# Shaping a nanobody interface on an Ignatzschineria STAS domain

The surface considered here spans strands, adjoining loops and helices of a STAS domain-containing protein from Ignatzschineria. The target sequence may represent just one domain of that protein, and the binder is a nanobody of 113 residues. All structures and outcomes are computed, and none has been measured in a laboratory.

Target sequence: MEKRIAEVVEEASIYQLKGCFDKFTIPEKWKQLKGQWESNPPSVIDLSGVEECDSALIALLVEAKRLSPNLAIDSIPENLVQLLELYQVKDLFS

Starting nanobody: DVQLQASGGGSVQAGGSLRLSCVASQNLDEFKIMGWYRQVPGSQRERVALIANDKAYYAGSVEGRFTISRDNAKNSIYLQMNNLKPEDSAVYYCRAQKGGEYWGQGTQVTVSS

Modelled complex:
Amino acid sequence: MEKRIAEVVEEASIYQLKGCFDKFTIPEKWKQLKGQWESNPPSVIDLSGVEECDSALIALLVEAKRLSPNLAIDSIPENLVQLLELYQVKDLFS
Amino acid sequence: DVQLQASGGGSVQAGGSLRLSCVASQNLDEFKIMGWYRQVPGSQRERVALIANDKAYYAGSVEGRFTISRDNAKNSIYLQMNNLKPEDSAVYYCRAQKGGEYWGQGTQVTVSS
């Protein structure tokens, strides 16, 4: 698990996140993704491959939603759902 | 309270076709994401096709062969599977998302060579 790094795979505006998305991996991925998402806003972000995450992933998803208001999030991890409720942003992604 | 009832699975020879159906207990317009996933025992469940924002998206392995569609009058989504291959054999699950995540019970698809 900890051997995997964050990986993003894009297919027709579906962005699949794989591995560990936390405060240590997301800042560098965000630098890469921001330009991509500004040019080609994501239609779906698929979280089924996320093995570990923290609240930094919420910040990434909030930015994704700002760039793509119609964004849908697929397969939200249970622990992330609880954090979304705690931060009162669950409706943003429902 | 959302209930999804999947059906339409079965056995078919390679090259054949099947149509899966999933009936929802609620109006389809209430769901943000609806789709079909499949799972072979011992493997992770994988996305096959989904509808989000009224657009259809497909896994690369099924694109051109499978078609997802919806019929709001029947509260149903469908997966038309053409040119089936043995590697398409799996339990197929329908899924819908409205705040929470809801899954059908699955329907077995078996493709023999």

Numbering is sequential along each chain and follows no antibody scheme. Residues belong to the binder unless labelled as the target's. The starting design, which has no reliably predicted placement on the target, is the first running best.

## Threonine in place of Asn53 and Glu101

These two mutations have an unfavorable predicted consequence for complex formation: a loss. They remove an amide from CDR2 and a negative charge from CDR3. Neither design docks convincingly, so contacts cannot explain the difference, and the starting design stays.

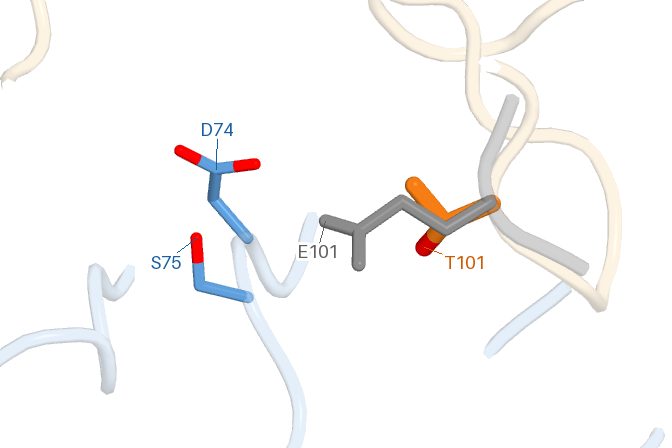
Threonine (orange) in place of Glu101 (gray), with target Asp74 and Ser75 (blue). Throughout, dashed lines are the polar contacts of just the one model drawn; the text follows the consensus of the predictions, so the two can differ.

## Leucine in place of Gly99, glutamine in place of Glu101

With Leu99 and Gln101, predicted binding improves greatly. A defined complex appears, in which Leu99 rests against target Val81 and Lys90, while Gln101 meets target Ser75 and hydrogen bonds to the backbone of target Ile76. Added hydrophobic surface and less negative charge near target Asp74 may both contribute. This variant becomes the running best.

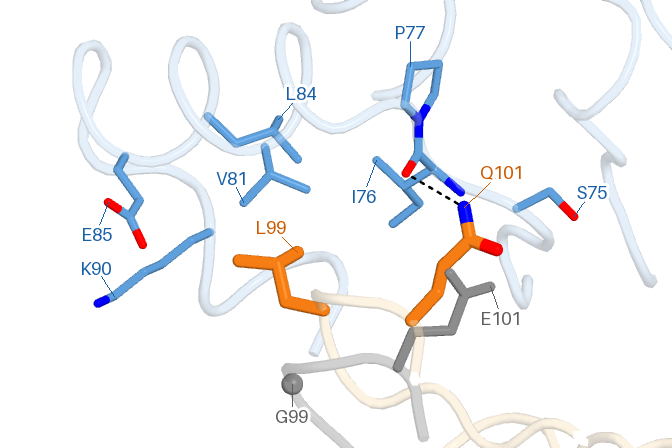
Leucine in place of Gly99 and glutamine in place of Glu101, with target Ser75, Ile76, Val81 and Lys90.

## Leucine in place of Lys32, arginine in place of Ile33

The computed result for Leu32 with Arg33 is much weaker binding. In the running best, Lys32 lies near the like charge of target Lys65, and Ile33 sits against target Ala72 and Asp74. The variant has no dependable placement, perhaps because crowding a long, charged arginine into this patch outweighs any relief from repulsion.

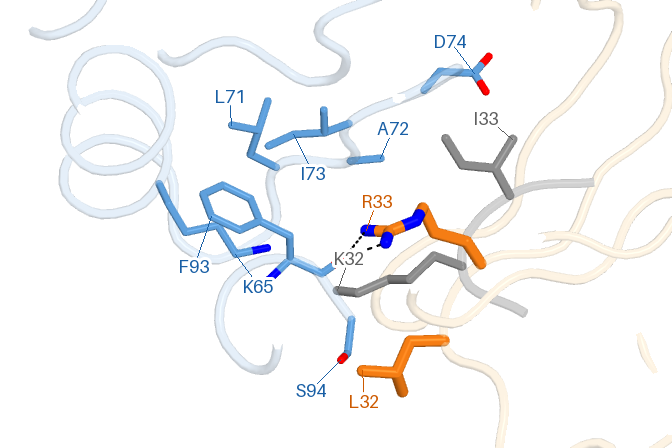
Leucine in place of Lys32 and arginine in place of Ile33, with target Lys65, Ala72 and Asp74.

## Arginine in place of Ile33, threonine in place of Asn53, tyrosine in place of Gln101

Next to the running best, this variant is predicted to bind far worse. It replaces the isoleucine against target Ala72 and two amides that hydrogen bond to the target backbone, Asn53 at target Asn70 and Gln101 at target Ile76. No credible complex remains, and any of the three mutations could be responsible.

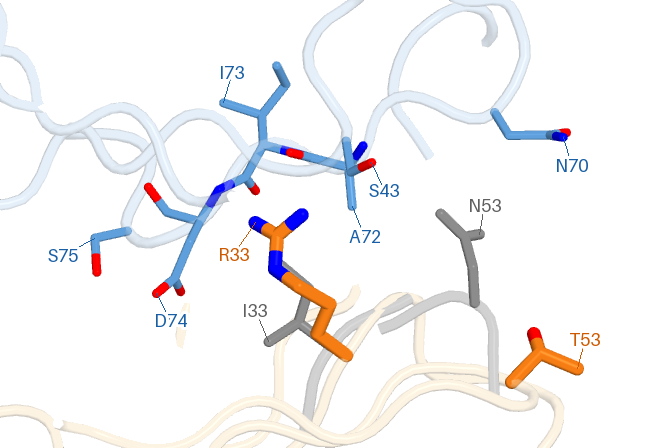
Arginine in place of Ile33 and threonine in place of Asn53, overlaid on the earlier pose, with target Asn70, Ala72 and Asp74.

## Arginine in place of Ile33, phenylalanine in place of Gln97

Introduced into the running best, Arg33 and Phe97 produce a large loss in predicted binding. Gln97 lies against target Asp74 and hydrogen bonds to the backbone of target Ile73, Ser75 and Ile76. A phenyl ring cannot form those bonds, although Arg33 could equally explain why the docking becomes uncertain.

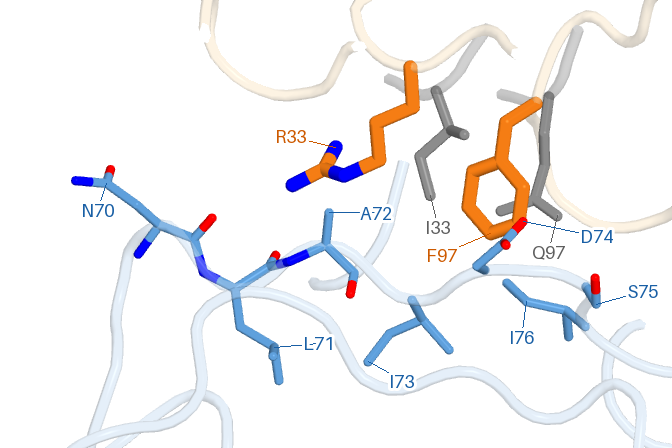
Arginine in place of Ile33 and phenylalanine in place of Gln97, overlaid on the earlier pose, with target Ala72 through Ile76.

## Serine in place of Asn53, phenylalanine in place of Arg95, alanine in place of Leu99

The modelled consequence of these mutations for complex formation is a large loss. Phe95 cannot keep the salt bridge from Arg95 to target Asp74, Ala99 offers less surface to target Val81 and Lys90, and Ser53 may fall short of target Asn70. With no trustworthy pose, these explanations remain inferences.

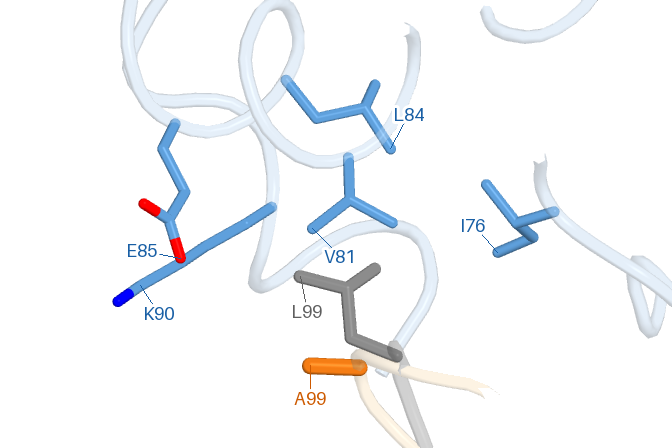
Alanine in place of Leu99, overlaid on the earlier pose, with target Val81 and Lys90.

## Valine in place of Lys32, tyrosine in place of Gly100

The takeaway for Val32 with Tyr100 is that predicted binding improves. Valine removes the charge near target Lys65 and settles against target Ala72 and Ser94. Tyrosine reaches target Glu78 and Val81, where glycine makes no lasting contact, and Tyr57 gains contact with target Ser43. Both mutations plausibly help, and both are carried forward.

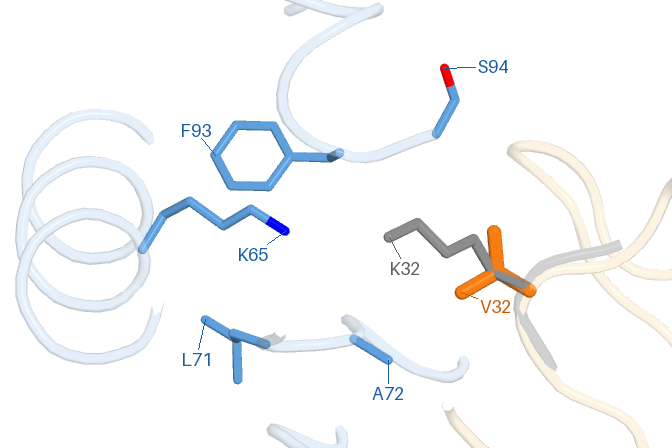
Valine in place of Lys32, with target Lys65, Ala72 and Ser94.

## Isoleucine in place of Tyr57, lysine in place of Arg95, valine in place of Gln97

Tighter binding is computed for Ile57, Lys95 and Val97 together. Lys95 preserves the salt bridge to target Asp74, but Ile57 keeps only target Ile14, giving up target Ser43 and Val44, and Val97 forfeits the glutamine's backbone hydrogen bonds. Arg47 also loses a salt bridge to target Asp46.

Compensation may come from elsewhere: Ile33 reaches target Val44, Lys55 hydrogen bonds to target Ser43, and Gln101 does so to target Ser75. The variant becomes the running best.

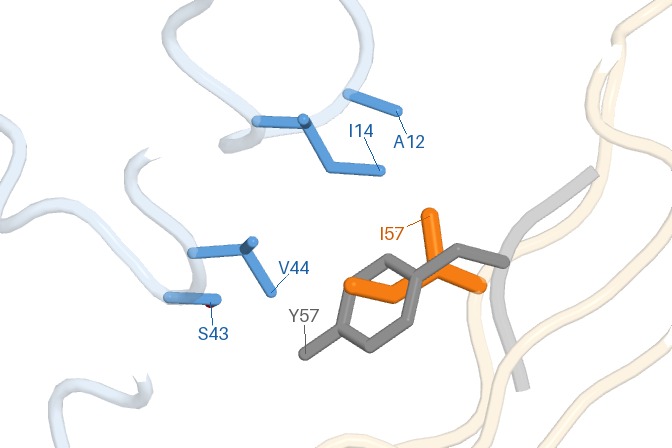
Isoleucine in place of Tyr57, with target Ile14, Ser43 and Val44.

## Arginine in place of Ile33, histidine in place of Gln101

Compared with the running best, the Arg33 and His101 variant is expected to bind far worse. It alters both the packing against target Val44, Ala72 and Asp74 and the hydrogen bond partner of target Ser75. Like each earlier Arg33 variant, it cannot be placed reliably, which implicates arginine without isolating it.

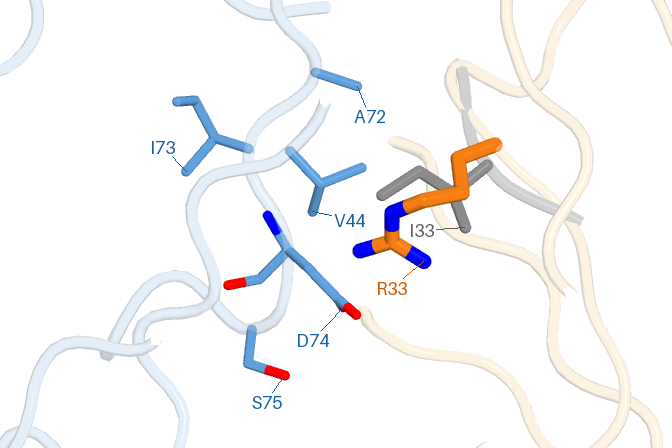
Arginine in place of Ile33, overlaid on the earlier pose, with target Val44, Ala72 and Asp74.

## Aspartate in place of Ile57, isoleucine in place of Tyr100

Placed in the running best, Asp57 and Ile100 produce a loss in modelled binding. Aspartate still meets target Ile14, but a carboxylate probably suits that nonpolar neighbor poorly. Ile100 only grazes target Val81, which tyrosine contacts firmly, and Lys55 loses its hydrogen bond to target Ser43. New packing elsewhere apparently fails to compensate.

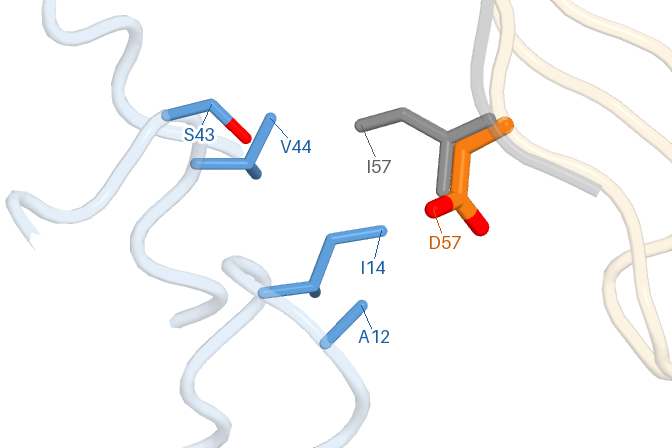
Aspartate in place of Ile57, with target Ile14 and Ser43.

## Isoleucine in place of Met34, asparagine in place of Lys98

For Ile34 with Asn98, the predicted consequence for complex formation is a gain. Neither position engages the target firmly before or after, so the effect may be indirect. Val97 now rests on target Asp74, and Leu99 trades target Val81 for target Phe93 and Ser94, suggesting a small adjustment of CDR3. Both mutations are kept.

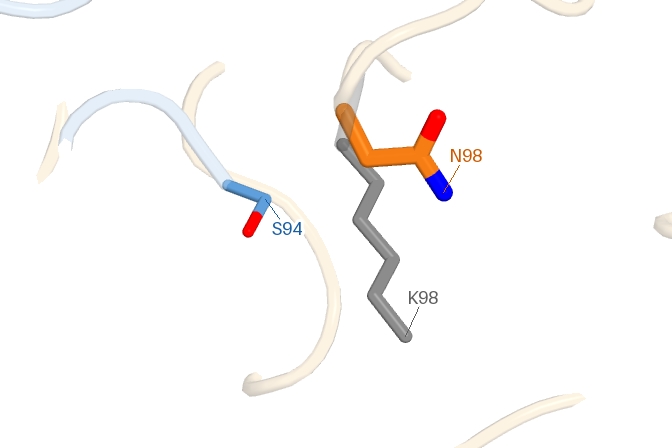
Asparagine in place of Lys98, with target Ser94.

## Glutamate in place of Asp54, histidine in place of Asn98, tyrosine in place of Leu99

With Glu54, His98 and Tyr99, predicted binding deteriorates. Tyr99 adds a hydrogen bond to the backbone of target Lys90 but lacks the leucine's contact with target Phe93. His98 meets target Ser94, while Glu54 loses a faint contact with target Asn70. The lost hydrophobic packing may matter more than the additions.

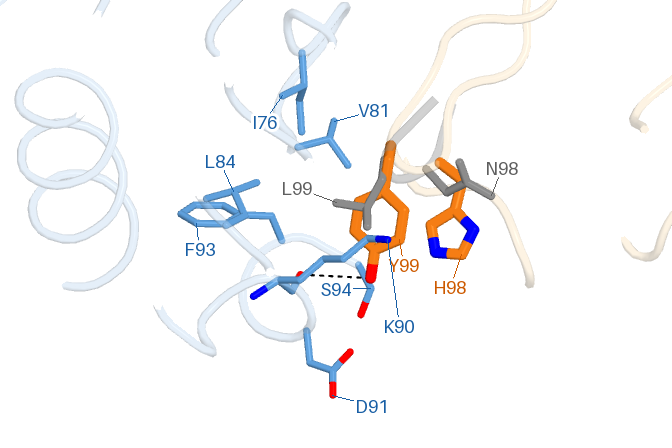
Histidine in place of Asn98 and tyrosine in place of Leu99, with target Lys90, Phe93 and Ser94.

## Glutamine in place of Asn98, phenylalanine in place of Tyr100

The computation for Gln98 with Phe100 gives weaker binding. Phe100 still lies against target Val81, and Gln98 remains peripheral. However, Val97 loses its packing with target Asp74, as does Leu99 with target Phe93, so even conservative mutations may unsettle their neighbors in CDR3.

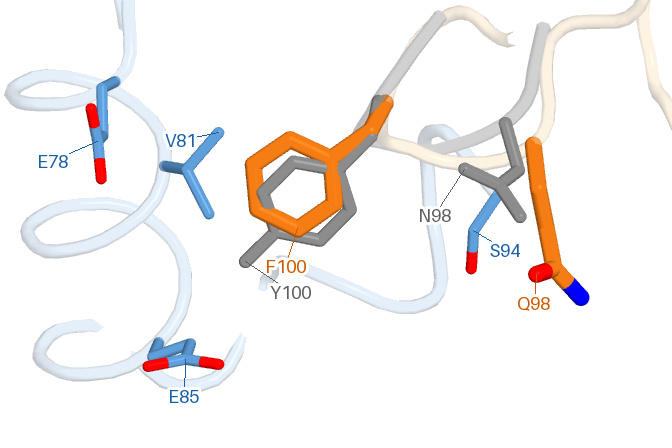
Glutamine in place of Asn98 and phenylalanine in place of Tyr100, with target Val81 and Ser94.

## Phenylalanine in place of Lys95, arginine in place of Asn98

Beside the running best, the Phe95 and Arg98 variant is predicted to bind far worse. The salt bridge to target Asp74 disappears and the nanobody docks differently, with Phe95 against target Tyr87 and Arg98 brushing target Ala59. Both Phe95 variants fare badly, consistent with a positive charge here anchoring the complex.

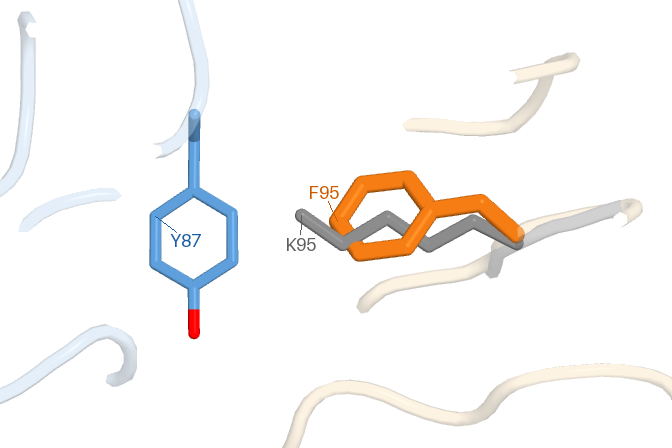
Phenylalanine in place of Lys95, with target Tyr87 and the old binder overlaid on the new pose.

## Threonine in place of Val32, alanine in place of Leu50, leucine in place of Asn98

Added to the running best, these mutations produce a large loss in predicted binding. The more polar Thr32 scarcely reaches target Ala72 and loses target Ser94, which Leu98 now contacts instead of Leu99. Ala50 gives up a light touch on target Ile14. Arg47 leaves target Ile14 for a salt bridge with target Asp74, where Val97 loses its packing. The cost seems spread across the interface.

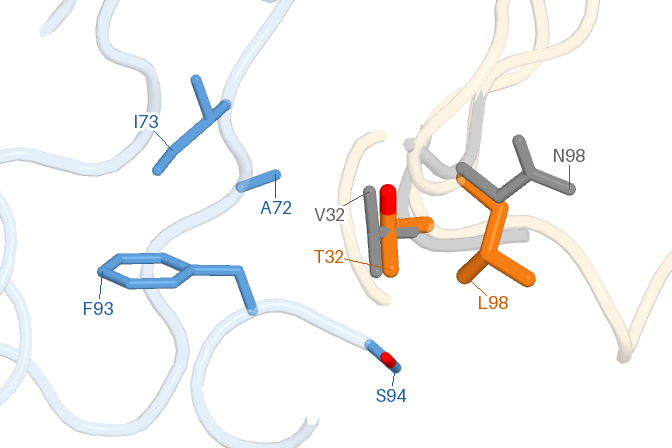
Threonine in place of Val32 and leucine in place of Asn98, with target Ala72 and Ser94.

## Leucine in place of Ile57, phenylalanine in place of Tyr100

The expected consequence of Leu57 with Phe100 for complex formation is a loss. Leucine maintains contact with target Ile14, but Phe100 has no steady hold on target Val81. Both Phe100 variants fall behind, which suggests a role for the tyrosine hydroxyl, although no modelled hydrogen bond accounts for it.

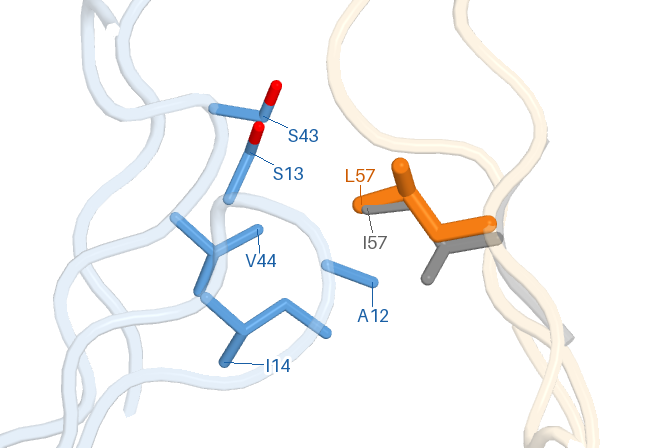
Leucine in place of Ile57, with target Ile14, Ser43 and Val44.

## What the target asks of a binder

The best design overall is the variant that introduces Ile34 and Asn98, and it inherits Val32, Ile57, Lys95, Val97, Leu99, Tyr100 and Gln101. Its interface is confidently modelled, and its predicted binding far exceeds that of the start.

Final nanobody: DVQLQASGGGSVQAGGSLRLSCVASQNLDEFVIIGWYRQVPGSQRERVALIANDKAIYAGSVEGRFTISRDNAKNSIYLQMNNLKPEDSAVYYCKAVNLYQYWGQGTQVTVSS

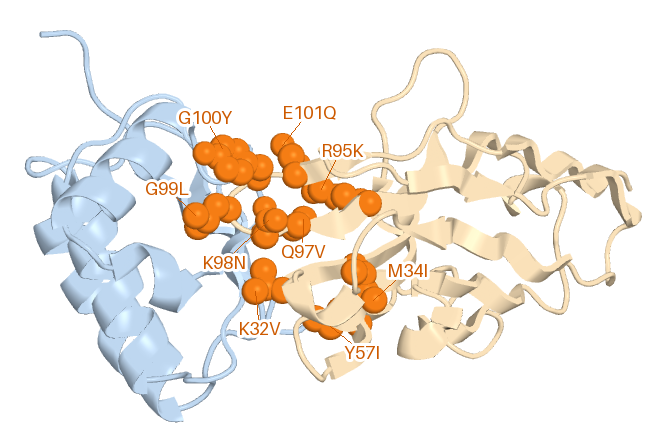
The final complex, with the target pale blue, the binder pale orange and side chains that differ from the start as orange spheres.

The predictions favor branched aliphatic side chains over the target's strands: Val32 and Ile33 around target Ala72, Ile57 beside framework Arg47 on target Ile14, and Val97 against target Asp74. They also favor a positive charge at position 95, where either lysine or arginine pairs with that aspartate. Along the target's loops, polar residues supply hydrogen bonds, from Asn53 to the backbone of target Asn70, Lys55 to target Ser13 and Ser43, and Gln101 to target Ser75. On the helical side, the preference is for Leu99 against target Lys90 and Phe93 and Tyr100 against target Val81, with a small, polar Asn98 alongside.

The predictions argue most strongly against arginine at position 33 and phenylalanine at 95. They also discourage threonine at 32, aspartate at 57, phenylalanine at 97 or 100, and larger replacements for Asn98. Because every variant combines mutations, each of these preferences remains an inference.